User: What is the target, and where is the binding site?

Expert: It is a C2 domain-containing protein from flowering plants (Mesangiospermae), possibly just one domain of it. The site spans several strands and neighbouring loops, including stretches near both ends of the chain.

User: The target sequence is: MECLLGLLKVKVVRGVNLAICDPLTHSSDPYVVLRLGQQKVKSSIKYHTINPEWNEELTLSITNMMHPVKIELFDHDTFTKDDSMGDAEFCILDFVEIAKRDLSDVPDGTVMKTIHPEKANCFATESHITWKDGKISQDIVLKLRNTETGELVLHLHWVNIPGVAR

The starting design, a 69-residue minibinder, is: QELSEEEEKKRIKILKELVKEMAKQYGDDDDEIVRLMLKGKVKNVKELLRLFMLYIKKIIKKGDDDDDQ

Predicted structure:
């Protein structure tokens, strides 16, 4: 709550085979909402697609690494309430702990940890936390909940704030 | 706790770029704290970091006001 640990850059890459919310056109107008504690950020809307490609980088300020990143997808409707297209979440504890290590002696390209799909998490595939090009990053594919279909592809990287002690 | 002049300039540049990105994300280009950090006469990284932390606190509370139904 008090101390800023750093910045989490969440690139919302793309959605895969999302729910159809407009049966006449067999498409949707999806956008993504990220929440972390009280923080809320949104992607742009991609129109007429169930395979949107956003490639939009959103920044979250990290003060409590015990809070998960919560994600909701919505279908935008101009004249009615936006419908949910599913949701997911992921924990950031491992990512942040690794990102705050002294990595000066770690070889470039090292996989620091592998997160496996489990019943308790939303991961659709194995996800690697990797040290490369002076950055800790992670590619994530999430299986959406509360929907029959859909996955969300994300890319994380960590940004240290200059002058803040690790 | 003294930094070289070059190292301090480097950190100021990085912080200003972070502020620009976040201001764009939240639509805060005209925010007073953002303007002080980017266009003000901030002399050192310590003062810039203090303003940055104030801005971060503001952003966290701003997200709270967009609450849902």
């Amino acid at each position: 709550m008090e101390c800023l640990l750093g910045l989490l850059k969440v690139k919302v890459v793309r959605g895969v085979n999302l729910a159809i919310c407009d049966p006449l056109t067999h498409s949707s107008d999806p956008y993504v909402v990220l929440r972390l504690g009280q923080q809320k950020v949104k992607s742009s809307i991609k129109y007429h697609t169930i395979n949107p490609e956003w490639n939009e980088e959103l920044t979250l300020s990290i003060t409590n690494m015990m809070h998960p990143v919560k994600i909701e997808l919505f279908d935008h409707d101009t004249f009615t309430k936006d419908d949910s297209m599913g949701d997911a979440e992921f924990c950031i504890l491992d990512f942040v702990e690794i990102a705050k290590r002294d990595l000066s002696d770690v070889p470039d390209g090292t996989v620091m940890k592998t997160i496996h799909p489990e019943k308790a998490n939303c991961f659709a595939t194995e996800s690697h936390i990797t040290w490369k090009d002076g950055k800790i990053s992670q590619d994530i594919v999430l299986k959406l909940r509360n929907t029959e279909t859909g996955e969300l592809v994300l890319h994380l990287h960590w940004v240290n704030i200059p002058g803040v002690a690790r | 706790q003294e930094l070289s002049e070059e190292e301090e300039k480097k950190r100021i540049k990085i912080l200003k770029e972070l502020v620009k990105e976040m201001a764009k994300q939240y639509g805060d280009d005209d925010d007073e704290i953002v303007r002080l950090m980017l266009k003000g006469k901030v002399k050192n990284v310590k003062e810039l970091l203090r303003l940055f932390m104030l801005y971060i606190k503001k952003i966290i509370k701003k997200g709270d006001d967009d609450d849902d139904q």

How do they meet?

Expert: All structures and binding effects here come from computation, not from experiments. The binder's helix 1 lies against target Leu7, Lys9, Val41, Thr59, Val159 and Pro162, while helix 3 meets target Leu4, Gln39, Ser61 and Ile161. Each candidate is built on and compared with the template, meaning the best design so far.

User: What happens with Glu21→Trp/Asp66→Tyr in the binder?

Expert: The predicted loss is large, so the starting design stays the template. Glu21 in helix 1 forms a salt bridge with target Lys9, near the like-charged target Glu57, and the backbone of loop residue Asp66 hydrogen-bonds to target Lys40. With both aromatics in place, no reliable binding arrangement emerges, so the new contacts are unknown.

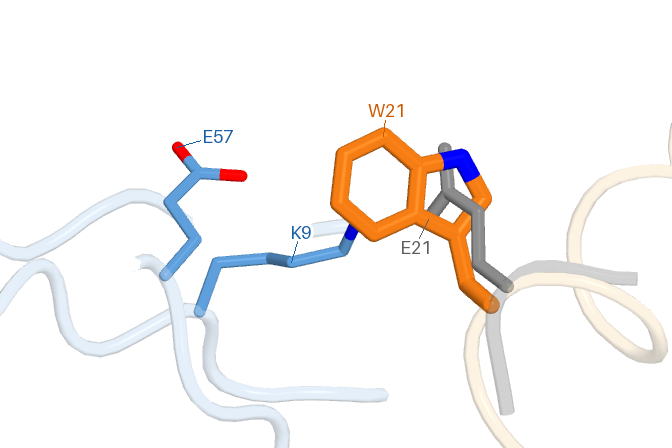
Glu21→Trp beside target Lys9 and Glu57, with the old side chain gray, the new one orange and target residues blue. Only one of the repeated predictions is pictured each time, with dashes for its possible hydrogen bonds; the text follows the consensus of the predictions, so the two can differ.

User: What about Tyr26→His/Ile60→Leu?

Expert: The modelled interaction gets stronger, and this becomes the template. In helix 1, Tyr26 rests against target Val41, whereas histidine only grazes it and target Lys40. In helix 3, both isoleucine and leucine meet target Gln39. Leucine branches farther from the backbone and generally suits helices better, which may help, but either change could be responsible.

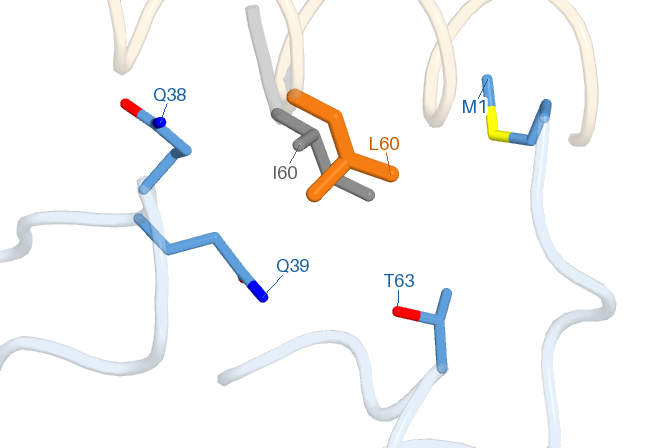
Ile60→Leu with target Met1, Gln38, Gln39 and Thr63.

User: And Met22→Leu?

Expert: That brings a predicted gain and is carried forward. Both side chains sit against target Thr59 from helix 1, and binder Ile56 now reaches target Leu4. Leucine is still hydrophobic but less flexible than methionine, so it may seat the helices more snugly.

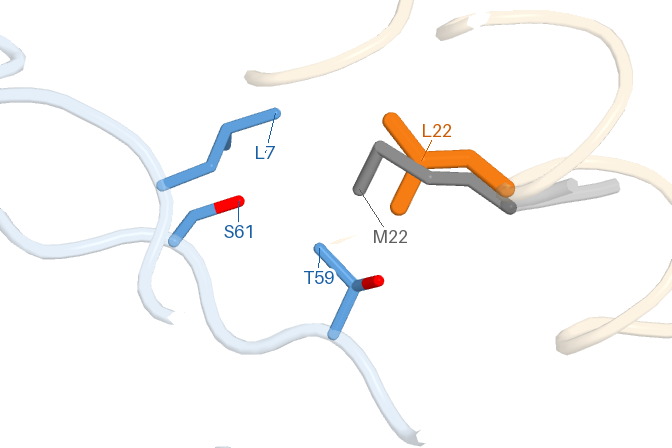
Met22→Leu with target Leu7, Thr59 and Ser61.

User: How does Ile14→Phe/Lys57→Arg fare?

Expert: Predicted binding is about the same, and the template stays. Phenylalanine in helix 1 keeps isoleucine's contact with target Pro162 and adds target Val159. Arginine in helix 3 lies against target Met1, as lysine does. The extra reach brings no evident benefit.

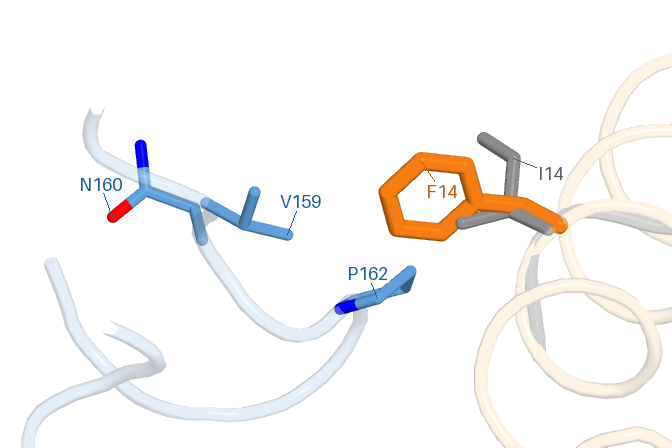
Ile14→Phe with target Val159, Asn160 and Pro162.

User: What does Leu22→Arg/Leu49→Phe/Asp67→Glu do?

Expert: It is computed to be unfavorable and is dropped. Arg22 keeps the contact with target Thr59 and adds hydrogen bonds to target Gln39 and Ser61. In helix 3, Phe49 extends leucine's contact with target Gly163 and Val164 to Ile161 and Pro162. Loop residue 67 loses its faint touch on target Gln38. Meanwhile, binder Leu18 leaves target Val159 and binder Ile56 leaves target Leu4, suggesting that the bulkier side chains displace useful packing.

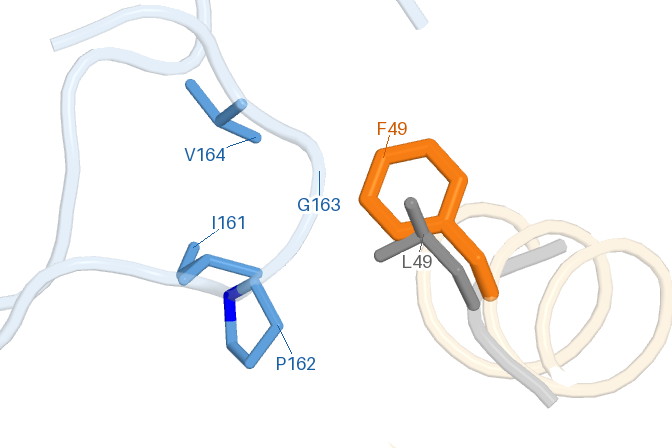
Leu49→Phe with target Ile161, Pro162, Gly163 and Val164.

User: What about Ile56→Val?

Expert: The modelled interaction is essentially unchanged, so the template stands. Valine in helix 3 still reaches target Leu4, so a slightly smaller hydrophobic side chain apparently suffices. Binder Glu21 also moves away from target Glu57, without a net effect.

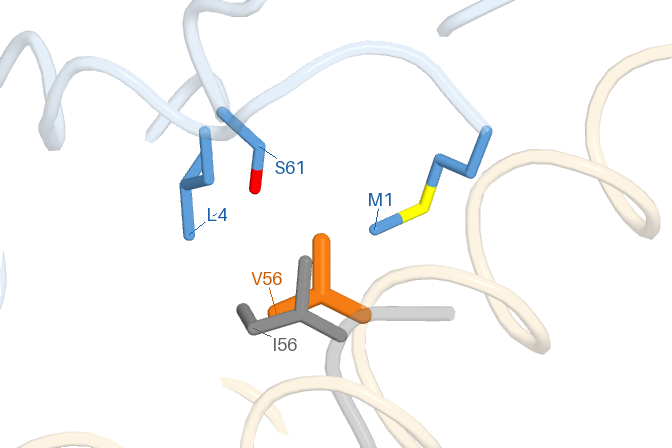
Ile56→Val with target Met1, Leu4 and Ser61.

User: And Arg11→His/Ile14→Phe/Ile56→His?

Expert: A large predicted loss rules this candidate out. His11 in helix 1 touches target Pro162 as arginine does, and Phe14 again adds target Val159. His56 gives up target Leu4 to lie against and hydrogen-bond with target Ser61. Since Phe14 is tolerated in another candidate, suspicion falls on the histidines, perhaps because one trades hydrophobic packing for a polar contact.

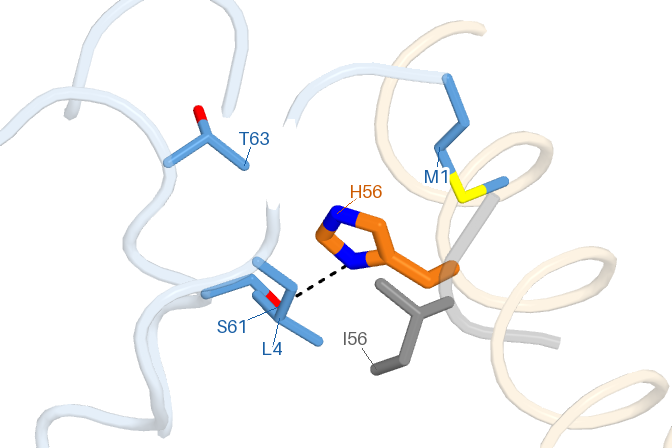
Ile56→His with target Met1, Leu4, Ser61 and Thr63.

User: What follows from Leu15→Phe/Leu60→Ile?

Expert: The modelled interaction gets weaker, and the template stays. Phe15 in helix 1 adds target Ile161 to leucine's contact with Pro162. Ile60 keeps target Gln39 but loses target Met1. Elsewhere, binder Val45 gains target Pro162, and binder Phe52 gains target Leu4 and Leu7, yet these do not compensate. The result fits a preference for Leu60, though Phe15 could also be the cause.

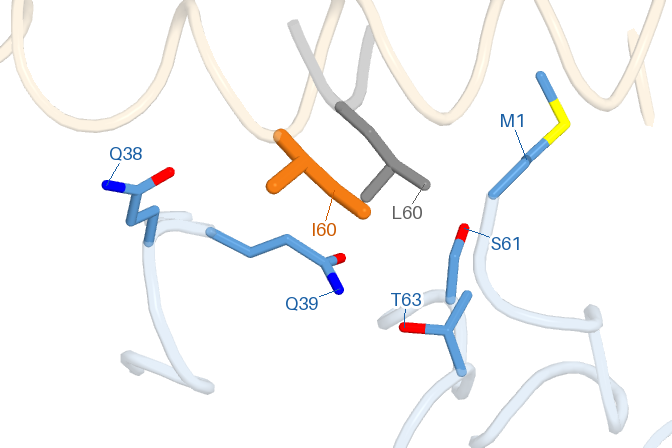
Leu60→Ile with target Met1, Gln38, Gln39, Ser61 and Thr63.

User: How about Asp67→Gly?

Expert: The prediction hardly moves, and the change is not kept. In the template, this loop aspartate only brushes target Gln38, and glycine makes no lasting contact. The side chain seems to contribute little.

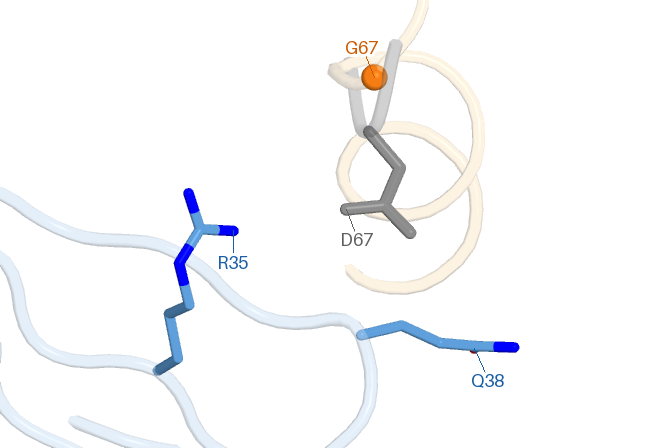
Asp67→Gly with target Arg35 and Gln38.

User: What happens with Leu18→His/Lys41→Glu/Lys57→Ser?

Expert: The result is a predicted loss, leaving the template in place. His18 in helix 1 retains leucine's contacts with target Leu7 and Val159, and Ser57 still meets target Met1. Loop residue 41 has no stable target contact either way, and binder Ile56 gains target Ser61. These contacts do not explain the loss.

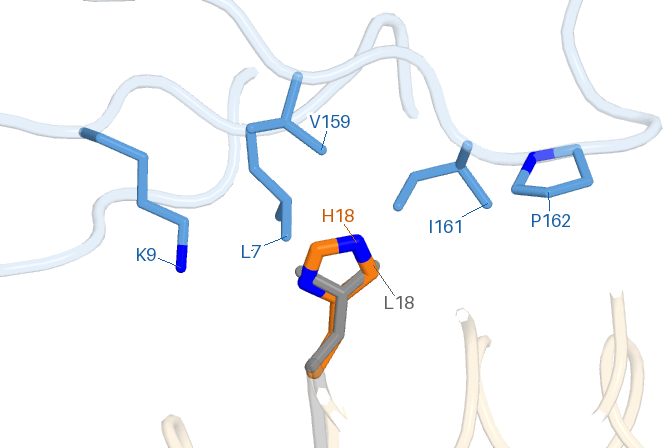
Leu18→His with target Leu7, Lys9, Val159, Ile161 and Pro162.

User: And Leu18→Glu/Asp68→His?

Expert: This pair is computed to be favorable and becomes the template. Glu18 still lies against target Leu7 and Val159, presumably through its methylene groups, and adds a salt bridge with target Lys9. Loop residue 68 has no lasting target contact before or after, and binder Leu49 loses target Val164. The salt bridge is a plausible cause, though Glu18 is not tested alone.

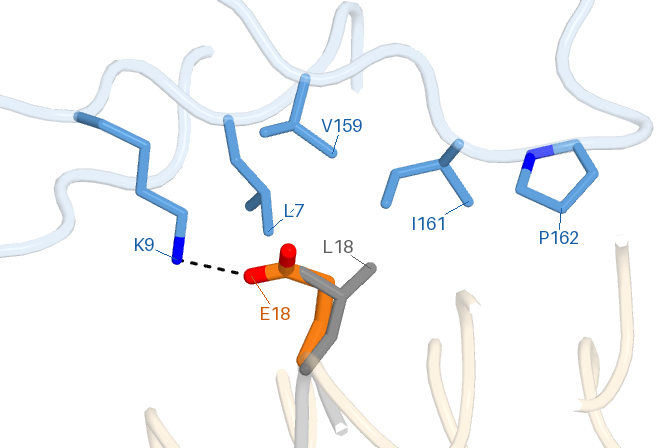
Leu18→Glu with target Leu7, Lys9, Val159, Ile161 and Pro162.

User: What does Arg11→Val/Gln25→His do?

Expert: The modelled interaction gets much weaker, and the candidate is discarded. In helix 1, Arg11 rests on target Pro162, while Gln25 lies against target Val41 and Thr59 and hydrogen-bonds to the latter's backbone. The new pair yields no dependable placement on the target. Histidine may be unable to reproduce glutamine's bond, but losing Arg11 could matter as much.

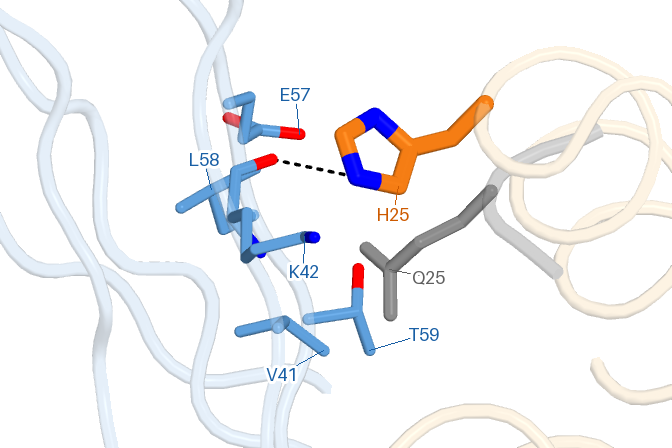
Gln25→His with target Val41, Lys42, Glu57, Leu58 and Thr59.

User: What about Lys57→Met/Ile59→Asn/Leu60→Glu?

Expert: These helix 3 changes are computed to be strongly unfavorable and are not kept. Residue 57 leaves target Met1 and merely skims target Glu2, while residue 59 trades a faint touch on target Ser61 for one on Gln38. Glu60 loses leucine's contact with target Gln39 and sits near target Glu2, where the like charges may repel. Helix 1 shifts its contacts too, and binder Glu21 loses its salt bridge with target Lys9.

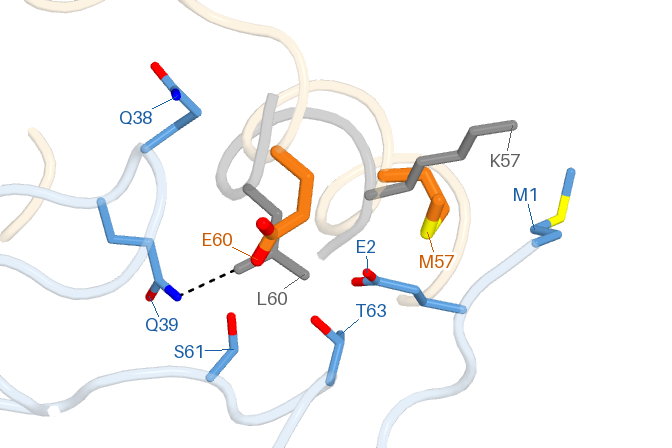
Leu60→Glu/Lys57→Met, with the old binder laid onto the new pose, near target Met1, Glu2, Gln39 and Ser61.

User: How does Val45→Tyr/Leu54→Glu/Lys62→Arg fare?

Expert: There is a predicted gain, and all three helix 3 changes enter the template. Val45 has no consistent target contact, but tyrosine reaches target Pro162, lying against it and hydrogen-bonding to its backbone. Residues 54 and 62 stay off the interface. Binder Leu15 moves from target Pro162 to Ile161, and binder Phe52 gains target Leu7. Aromatic rings pair well with proline, so Tyr45 is the likeliest contributor, although it is not isolated.

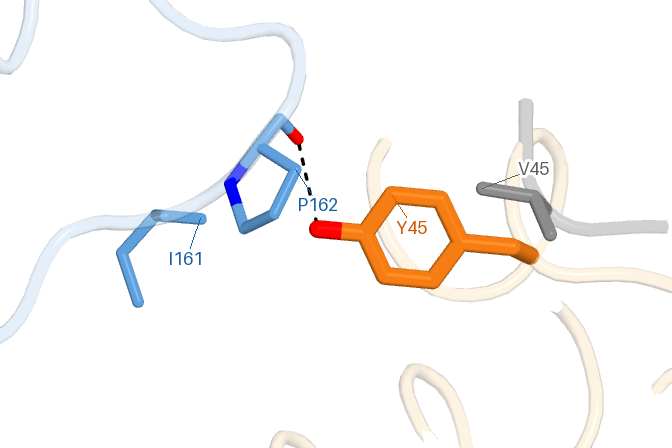
Val45→Tyr with target Ile161 and Pro162.

User: And Arg35→Gln/Lys61→Asn?

Expert: The computed effect is neutral, so the template is retained. Neither position, in helices 2 and 3 respectively, holds a target contact before or after, which fits the outcome.

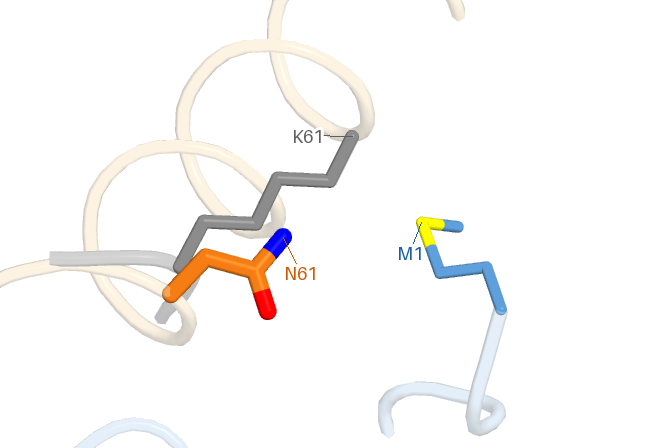
Lys61→Asn with target Met1.

User: What comes of Arg11→Val/Tyr45→Leu/Gly63→Ala?

Expert: The predicted loss is large, and none is kept. Val11 still touches target Pro162, but Leu45 loses tyrosine's packing and hydrogen bond there. Ala63 in helix 3 grazes target Gln39 as well as the Gln38 that glycine brushes. Binder Leu49 also loses target Gly163, and binder Ile56 loses target Ser61. Removing Tyr45 may explain this, but every candidate replacing Arg11 also suffers a large predicted loss.

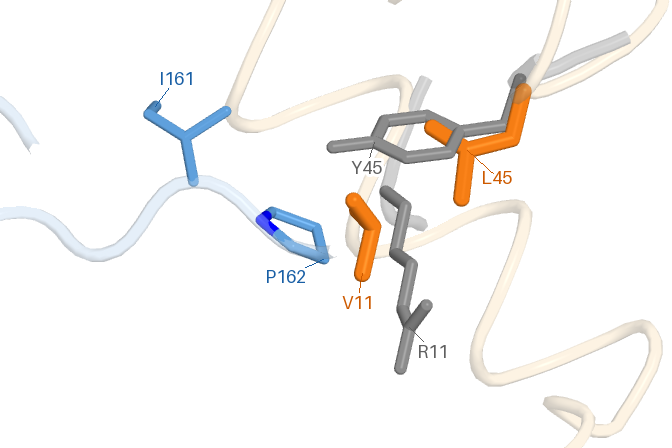
Arg11→Val/Tyr45→Leu with target Ile161 and Pro162.

User: What about Glu6→Lys/Glu21→Ile?

Expert: Modelled binding stays roughly level, and so the template remains. Residue 6 in helix 1 is off the interface either way. Ile21 only skims target Lys9 and Thr59, giving up both the salt bridge and the proximity to target Glu57. Lost attraction and relieved repulsion may cancel, especially with binder Glu18 available to pair with target Lys9.

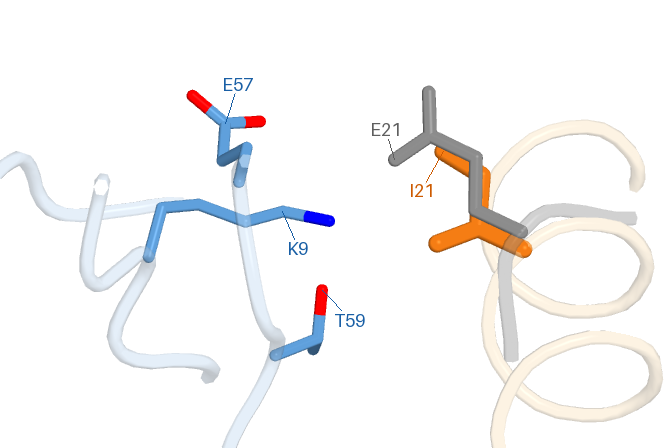
Glu21→Ile with target Lys9, Glu57 and Thr59.

User: And Met53→Lys/Lys57→Ser?

Expert: No real difference is predicted, and the template is unchanged. In helix 3, Met53 lies against target Leu4, whereas lysine only brushes target Gly163 and Val164. Residue 57 has no lasting contact in either design. Binder Phe52 and Ile56 also cover target Leu4, which may make the methionine dispensable.

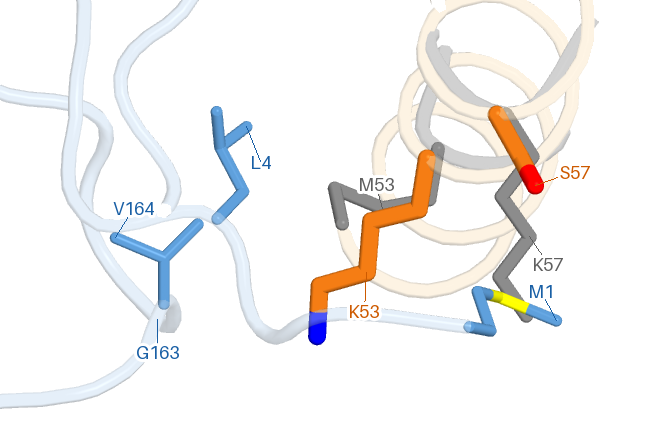
Met53→Lys/Lys57→Ser with target Met1, Leu4, Gly163 and Val164.

User: Which design is best overall?

Expert: It is the template carrying Leu18→Glu/Met22→Leu/Tyr26→His/Val45→Tyr/Leu54→Glu/Ile60→Leu/Lys62→Arg/Asp68→His. It shows a large predicted gain over the start, with a confidently modelled interface.

Its sequence is: QELSEEEEKKRIKILKEEVKELAKQHGDDDDEIVRLMLKGKVKNYKELLRLFMEYIKKILKRGDDDDHQ

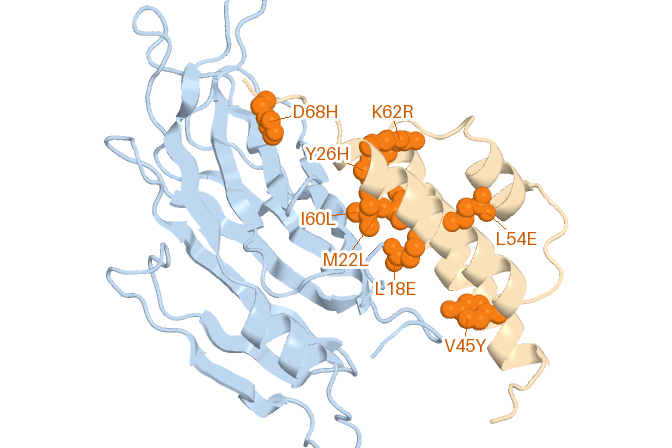
The final complex, with the target pale blue, the binder pale orange and side chains that differ from the start as orange spheres.

User: What does this target want from a binder?

Expert: The predictions favor hydrophobic packing with a few well-placed polar contacts. In binder helix 1, that means leucine at 22 against target Thr59, the only gain traced to a single change. Glutamate at 18 bridges to target Lys9, Gln25 bonds to the backbone of target Thr59, and Arg11 and Leu15 meet target Pro162 and Ile161. In helix 3, they favor tyrosine at 45 on target Pro162, Phe52 across target Leu4, Leu7 and Ile161, isoleucine or valine at 56 on target Leu4, and leucine at 60 by target Gln39. Binder positions 14, 21, 53, 57 and 67 tolerate at least some substitutions.

The predictions caution against replacing binder Arg11, Gln25 or Tyr45, and against arginine at 22, histidine at 56 or an acid at 60, although each warning rests on combined changes. Added bulk or hydrogen bonds do not guarantee a predicted gain, particularly when existing packing is lost.